A tyrosine juts from a helix in the middle of this site, flanked by methionine, tryptophan and arginine side chains. It belongs to our target, a PadR N-terminal domain-containing transcription regulator from Bacillota. Every structure and outcome here is computed, with nothing measured at the bench.

Target: MCRPSRAPKEVSVDMPHSQDSQNELDKRSQGRRGLDSPSVKARMARFMEPCILLLLTAEKSHGYELMERLRRFGFDGTSSDMATLYRTLRQLEEDHMVESAWEEGSQGPPKRVYQLTEEGRALLGEWISVVRENRDRLTTLIDAYDCRRDRDCMPYAAEQNGGIEE

Starting minibinder: SDFEKKLKELMKELEGMSDEEAEARLKEFLKEVYNELKKEAKKKGLSEKEVNKLMSSYYEEAYEKEDDLKEAKKKQ

Co-folded model of the target and the binder:
Amino acid sequence: MCRPSRAPKEVSVDMPHSQDSQNELDKRSQGRRGLDSPSVKARMARFMEPCILLLLTAEKSHGYELMERLRRFGFDGTSSDMATLYRTLRQLEEDHMVESAWEEGSQGPPKRVYQLTEEGRALLGEWISVVRENRDRLTTLIDAYDCRRDRDCMPYAAEQNGGIEE
Amino acid sequence: SDFEKKLKELMKELEGMSDEEAEARLKEFLKEVYNELKKEAKKKGLSEKEVNKLMSSYYEEAYEKEDDLKEAKKKQ
Repeated sequence: MCRPSRAPKEVSVDMPHSQDSQNELDKRSQGRRGLDSPSVKARMARFMEPCILLLLTAEKSHGYELMERLRRFGFDGTSSDMATLYRTLRQLEEDHMVESAWEEGSQGPPKRVYQLTEEGRALLGEWISVVRENRDRLTTLIDAYDCRRDRDCMPYAAEQNGGIEE
Repeated sequence: SDFEKKLKELMKELEGMSDEEAEARLKEFLKEVYNELKKEAKKKGLSEKEVNKLMSSYYEEAYEKEDDLKEAKKKQ
């Protein structure tokens, strides 16, 4: 039995932090040695895959259009992001998650149009399921940190009012 | 074109490298091409959209040739 080499098994923990805006808070978290740029970039590259799949659910698209739309997810279109985009698209096509064809334009350089396969839609669904679980885990972590720092522990469901159990 | 000539020469160089080394070298090459293209576009008043479309073609061609190279190595 063969499964796609891109099955969403472990990449969903790392959310993208690169944005086109100036964000000083991201700089504060870089004080630890295990969070250097190459390691973070590798994890963020895996996150690009579900974003690509999602963008292709709406319509087929050119690669340059995908790069532009990826900005909303924190990719800034650097040469590194462009390399990751096209390598990911090639791998997705090899795995039959995406199809492409050269668009025959009479003007300008030829460009490829990418579209999602039914297998790619299923892969996106698997990705989103895993991402939801990790979002919930991350939310729990952040809430625990905030609660300990503020010395007010507020259970998420039972104590939404200003009082604890009246 | 100038890109095609440079890419063809680079592919010969990549034949003697490991896949990891070749990937890194190709990435560096495309970064250099991107920077040169942005510099030329600034001089000639080309839009960022036009630059991105041309670079898109360069990336697509370069990575297709890299895949061809990997397939050729498997058959040896």

That tyrosine is target Tyr86. The binder's third helix lays Tyr59, Glu60 and Tyr63 against it, while its second helix meets the target around Ser79 and Ala83. Each variant alters the template, meaning the best binder so far.

We begin with asparagine in place of Glu60, which rests against target Tyr86 and Arg112 and hydrogen-bonds to Tyr114 and the Arg112 backbone. All told, this variant is predicted to bind far more weakly. No reliable pose emerges; perhaps the short amide is a poor match for the polar groups here.

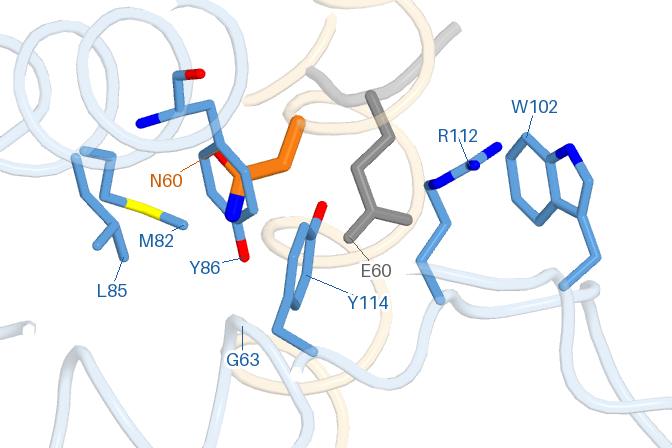
Asparagine (orange) in place of Glu60 (gray), overlaid on the template's pose, with target Tyr86, Arg112 and Tyr114 in blue. Throughout, dashed lines are the polar contacts of just the one model drawn; the text goes by what most predictions agree on, which may be fewer bonds.

The next variant pairs asparagine in place of Glu60 with leucine in place of Tyr59, which lies on target Met82, Ala83 and Tyr86 and hydrogen-bonds to the Ser79 backbone. Predicted engagement wanes sharply. The pose is uncertain, and since asparagine alone does similar damage, leucine's share is unknown.

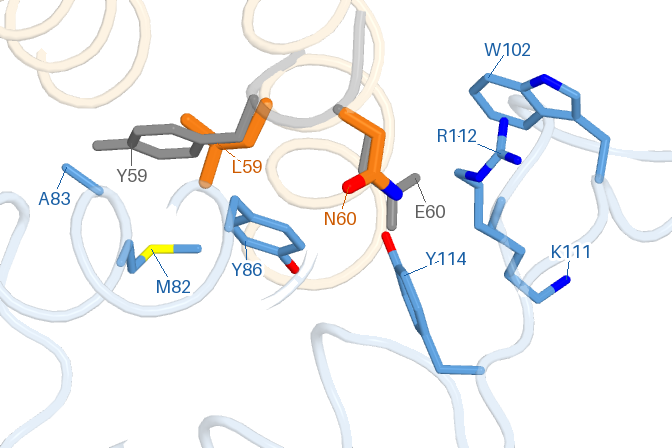
Leucine and asparagine in place of Tyr59 and Glu60, overlaid on the template's pose near target Met82, Tyr86 and Arg112.

Now take asparagine in place of Lys27, which touches target Ala83, and tyrosine in place of Lys70, which sits near the similarly charged target Arg87. The computed verdict: a probable wash. Asn27 grazes Arg87, Tyr70 finds no lasting partner, and binder Glu60 and Glu64 pick up target Trp102. Gains and losses may cancel.

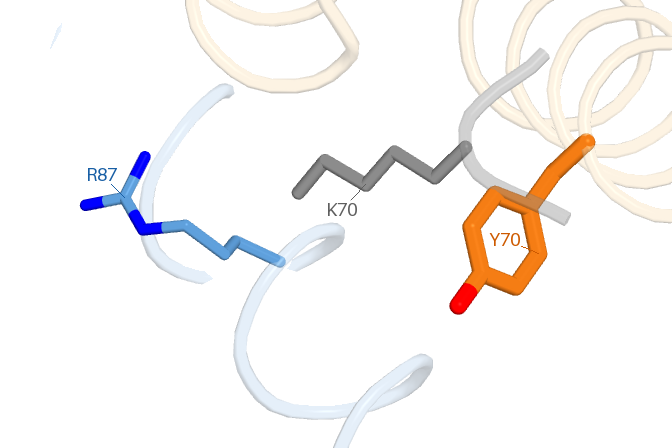
Tyrosine in place of Lys70, with target Arg87.

Alanine in place of Ser56 removes a hydroxyl that hydrogen-bonds to target Tyr86. With this substitution, the modelled interaction is reinforced, and the variant becomes the template. Ala56 nestles against target Tyr64 and Tyr86, suggesting that these rings prefer a nonpolar neighbour.

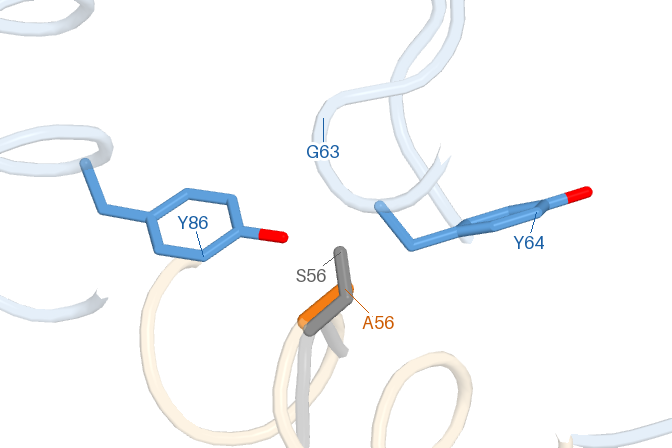
Alanine in place of Ser56, with target Tyr64 and Tyr86.

Next come isoleucine in place of Met55 and leucine in place of Tyr59, where both original residues lean on target Met82. This variant is predicted to perform far worse than the template. It has no dependable pose. Losing tyrosine's broad ring is a plausible cause, but isoleucine may contribute.

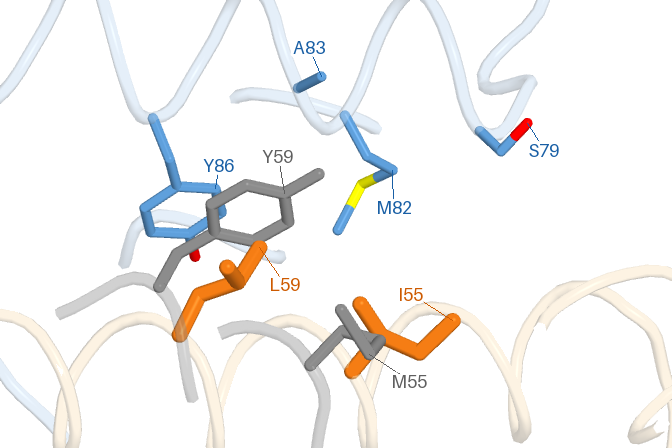
Isoleucine and leucine in place of Met55 and Tyr59, with target Met82, Ala83 and Tyr86.

Another variant has isoleucine in place of Lys53, which lies along target Tyr64, and proline in place of Glu64, which brushes target Trp102. Overall, it is expected to bind much more weakly. Its placement is unresolved. Proline could disrupt the third helix, though the two effects cannot be separated.

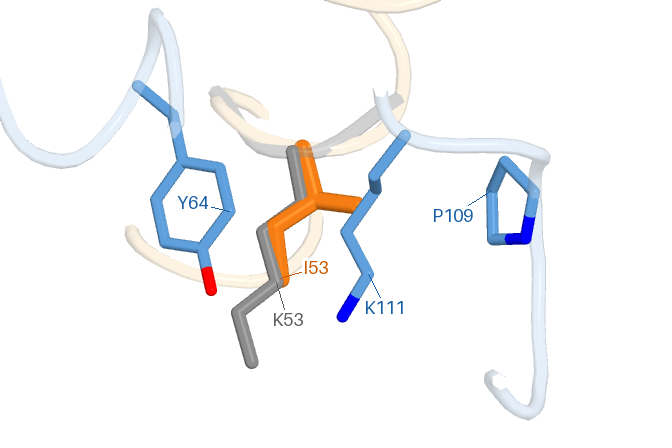
Isoleucine in place of Lys53, with target Tyr64, Pro109 and Lys111.

Isoleucine in place of Asn52 changes a residue that only skims target Tyr64 and Met82. Predicted engagement intensifies, and Ile52 joins Ala56 in the template. It fits against target Tyr64, Met67 and Met82, probably covering this greasy patch better than an amide can. Elsewhere, binder Glu60 gains a hydrogen bond to target Tyr86, while binder Tyr63 and Glu66 let go of target Arg87.

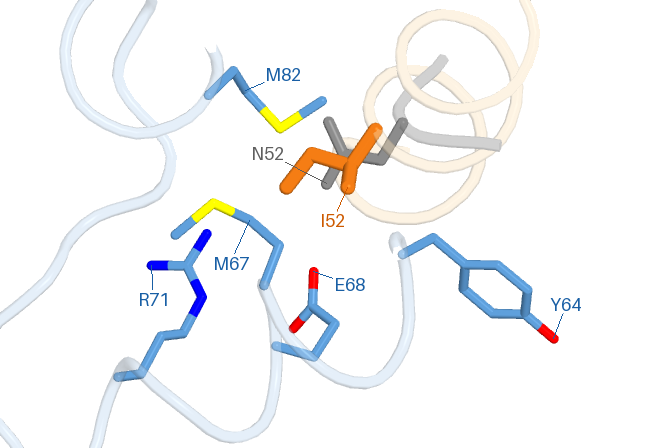
Isoleucine in place of Asn52, with target Tyr64, Met67 and Met82.

Consider alanine in place of Glu60, with its hydrogen bonds to target Tyr86, Arg112 and Tyr114, plus serine in place of Asp67, which forms a salt bridge with target Arg90. The prediction: probably no difference. Ala60 still touches target Tyr86, Trp102 and Arg112, and Ser67 hydrogen-bonds to target Glu94. At least in this pairing, position 60 seems able to do without its charge.

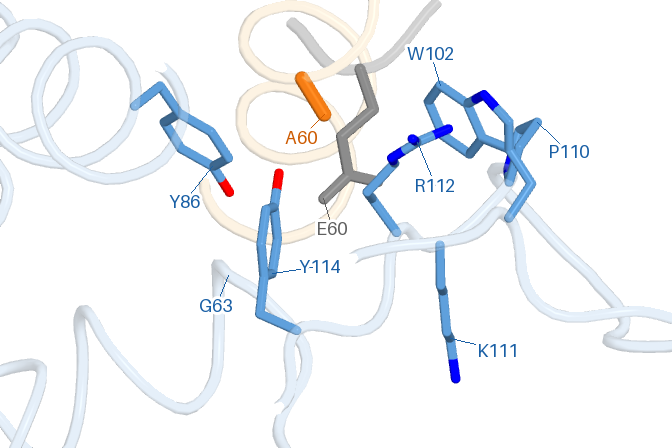
Alanine in place of Glu60, with target Tyr86, Trp102 and Arg112.

Then comes asparagine in place of Tyr34, which contacts target Gly77, Thr78, Ser79 and Met82, with arginine in place of Glu48, the salt-bridge partner of target Arg71. The modelled interaction is about as strong as before. Asn34 loses its hold, while Arg48, despite lying against Arg71, pairs with target Glu68 and hydrogen-bonds to the Asp76 backbone, possibly compensating.

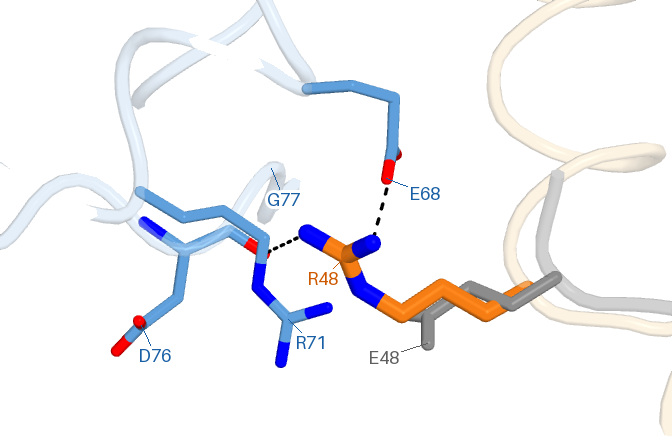
Arginine in place of Glu48, with target Glu68, Arg71 and Asp76.

Asparagine in place of Glu60 returns, now with tyrosine in place of Glu64; both glutamates contact target Trp102 and Arg112. The variant is computed to fare far worse than the template. No convincing pose appears, echoing the earlier Asn60 variants and leaving tyrosine's effect unclear.

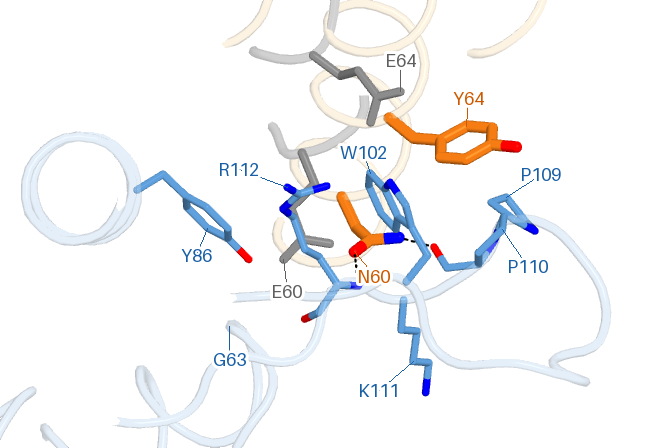
Asparagine and tyrosine in place of Glu60 and Glu64, with target Tyr86, Trp102 and Arg112.

In the same region, tryptophan in place of Glu60 accompanies valine in place of Glu61, which just reaches target Trp102. Altogether, predicted binding is far weaker. The binder has no settled position. Tryptophan may be too bulky here, although valine, a poor helix former, could also matter.

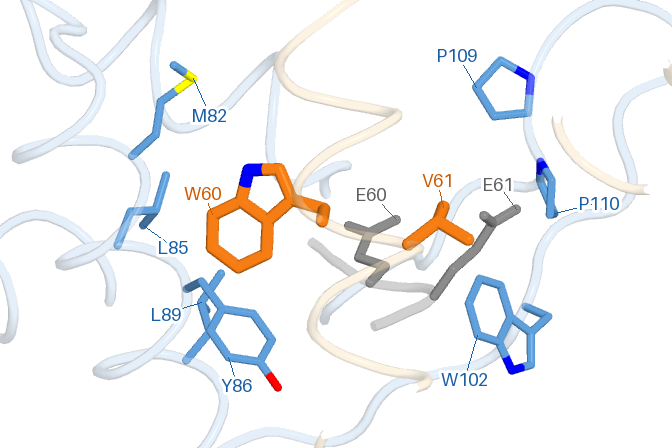
Tryptophan and valine in place of Glu60 and Glu61, with target Tyr86, Trp102 and Pro110.

The next pair is glutamate in place of Lys31, which lightly touches target Ser79 and Ala83, and proline in place of Lys53, beside target Tyr64. Modelled engagement falls steeply. Glu31 meets Ser79 and Pro53 keeps Tyr64, but binder Glu48 and Ile52 lose target Arg71 and Met67, respectively. Proline may distort that stretch of helix, though glutamate could share the blame.

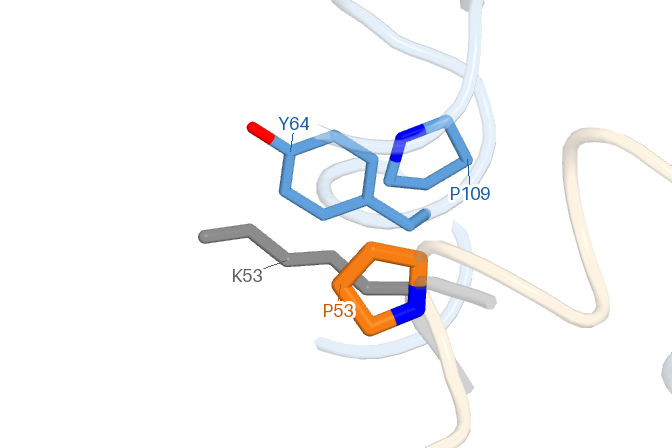
Proline in place of Lys53, with target Tyr64 and Pro109.

Aspartate in place of Glu60 shortens the side chain facing target Tyr86, Arg112 and Tyr114. Its predicted effect: likely a draw. Asp60 gives up Tyr86 but keeps the hydrogen bonds to Tyr114 and the Arg112 backbone, so length alone probably does not explain asparagine's trouble.

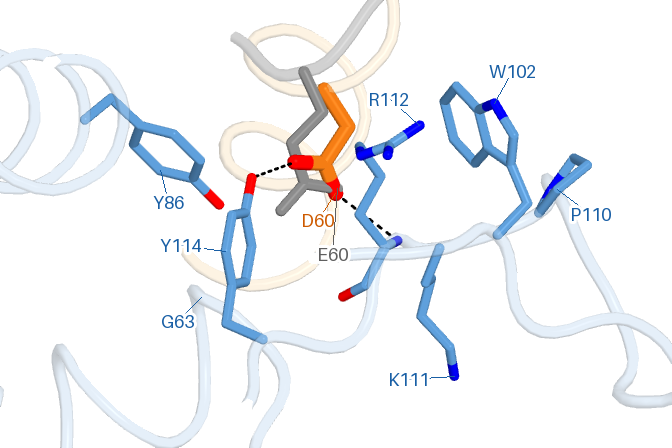
Aspartate in place of Glu60, with target Trp102, Arg112 and Tyr114.

Leucine in place of Lys53 puts a branched hydrocarbon where lysine meets target Tyr64. Owing to this substitution, the predicted interaction is undermined. Leucine still touches the ring, and binder Glu60 loses its hydrogen bond to target Tyr86. Aspartate shed that bond harmlessly, so the contacts offer no clear explanation.

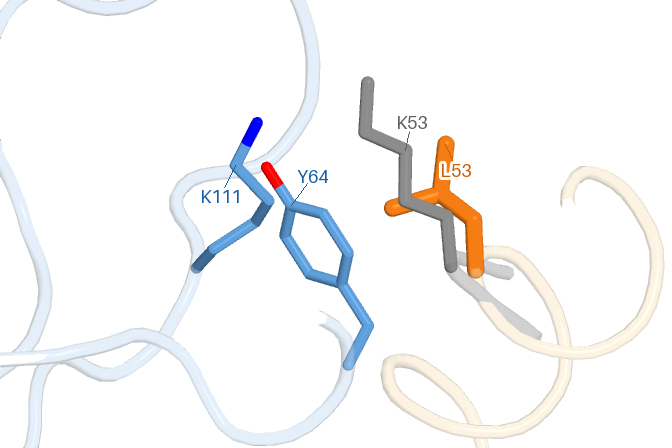
Leucine in place of Lys53, with target Tyr64 and Lys111.

Glutamates in place of Lys27 and Lys38 reverse two charges on the second helix, neither in steady contact with the target in the current template. This variant is predicted to outperform the template and replaces it. Glu27 rests on target Ala83 and forms a salt bridge with Arg87, while Glu38 remains unengaged. The bridge is the likeliest reason, but neither substitution is tested alone.

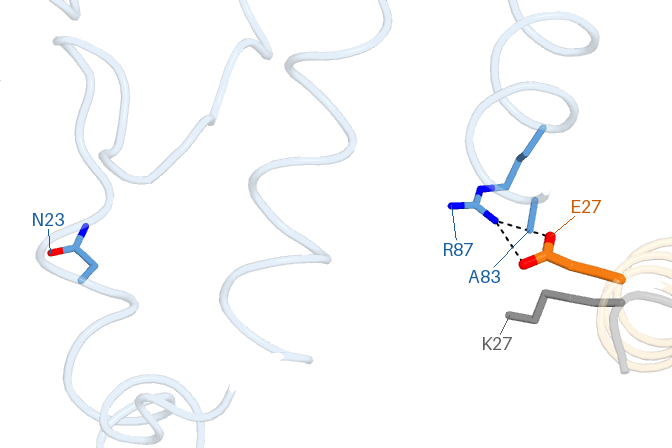
Glutamate in place of Lys27, with target Ala83 and Arg87.

The best design therefore carries Glu27, Glu38, Ile52 and Ala56. Its interface is modelled with confidence, and it is predicted to bind far better than the starting binder.

Final design: SDFEKKLKELMKELEGMSDEEAEARLEEFLKEVYNELEKEAKKKGLSEKEVIKLMASYYEEAYEKEDDLKEAKKKQ

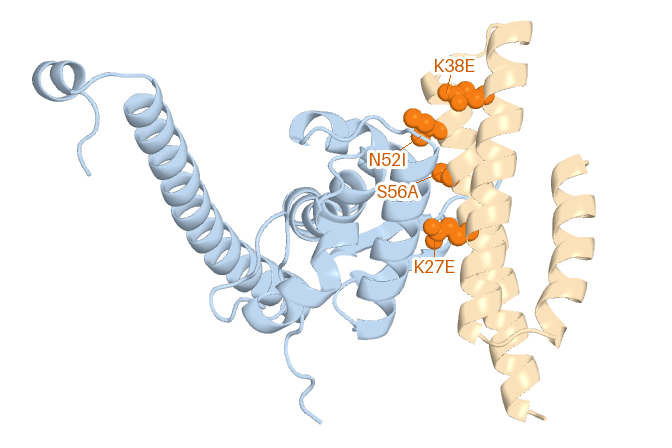
The final complex, with the target pale blue, the binder pale orange and the substituted side chains as orange spheres.

For this target, the predictions favor a helix with nonpolar side chains facing its Tyr64: isoleucine at binder position 52, reaching the nearby methionines, and alanine at 56. Keep binder Lys53, and retain Tyr59 against target Tyr86, although it is never replaced alone. Position 60 accepts glutamate, aspartate or, alongside Ser67, alanine. Around the edge, acidic residues at 27, 48, 66 and 67 complement target Arg87, Arg71 and Arg90, though not every bridge appears essential.

The predictions argue against asparagine at 60 and leucine at 53. On the less certain evidence of paired substitutions, they also discourage tryptophan at 60, leucine at 59 and proline within the third helix.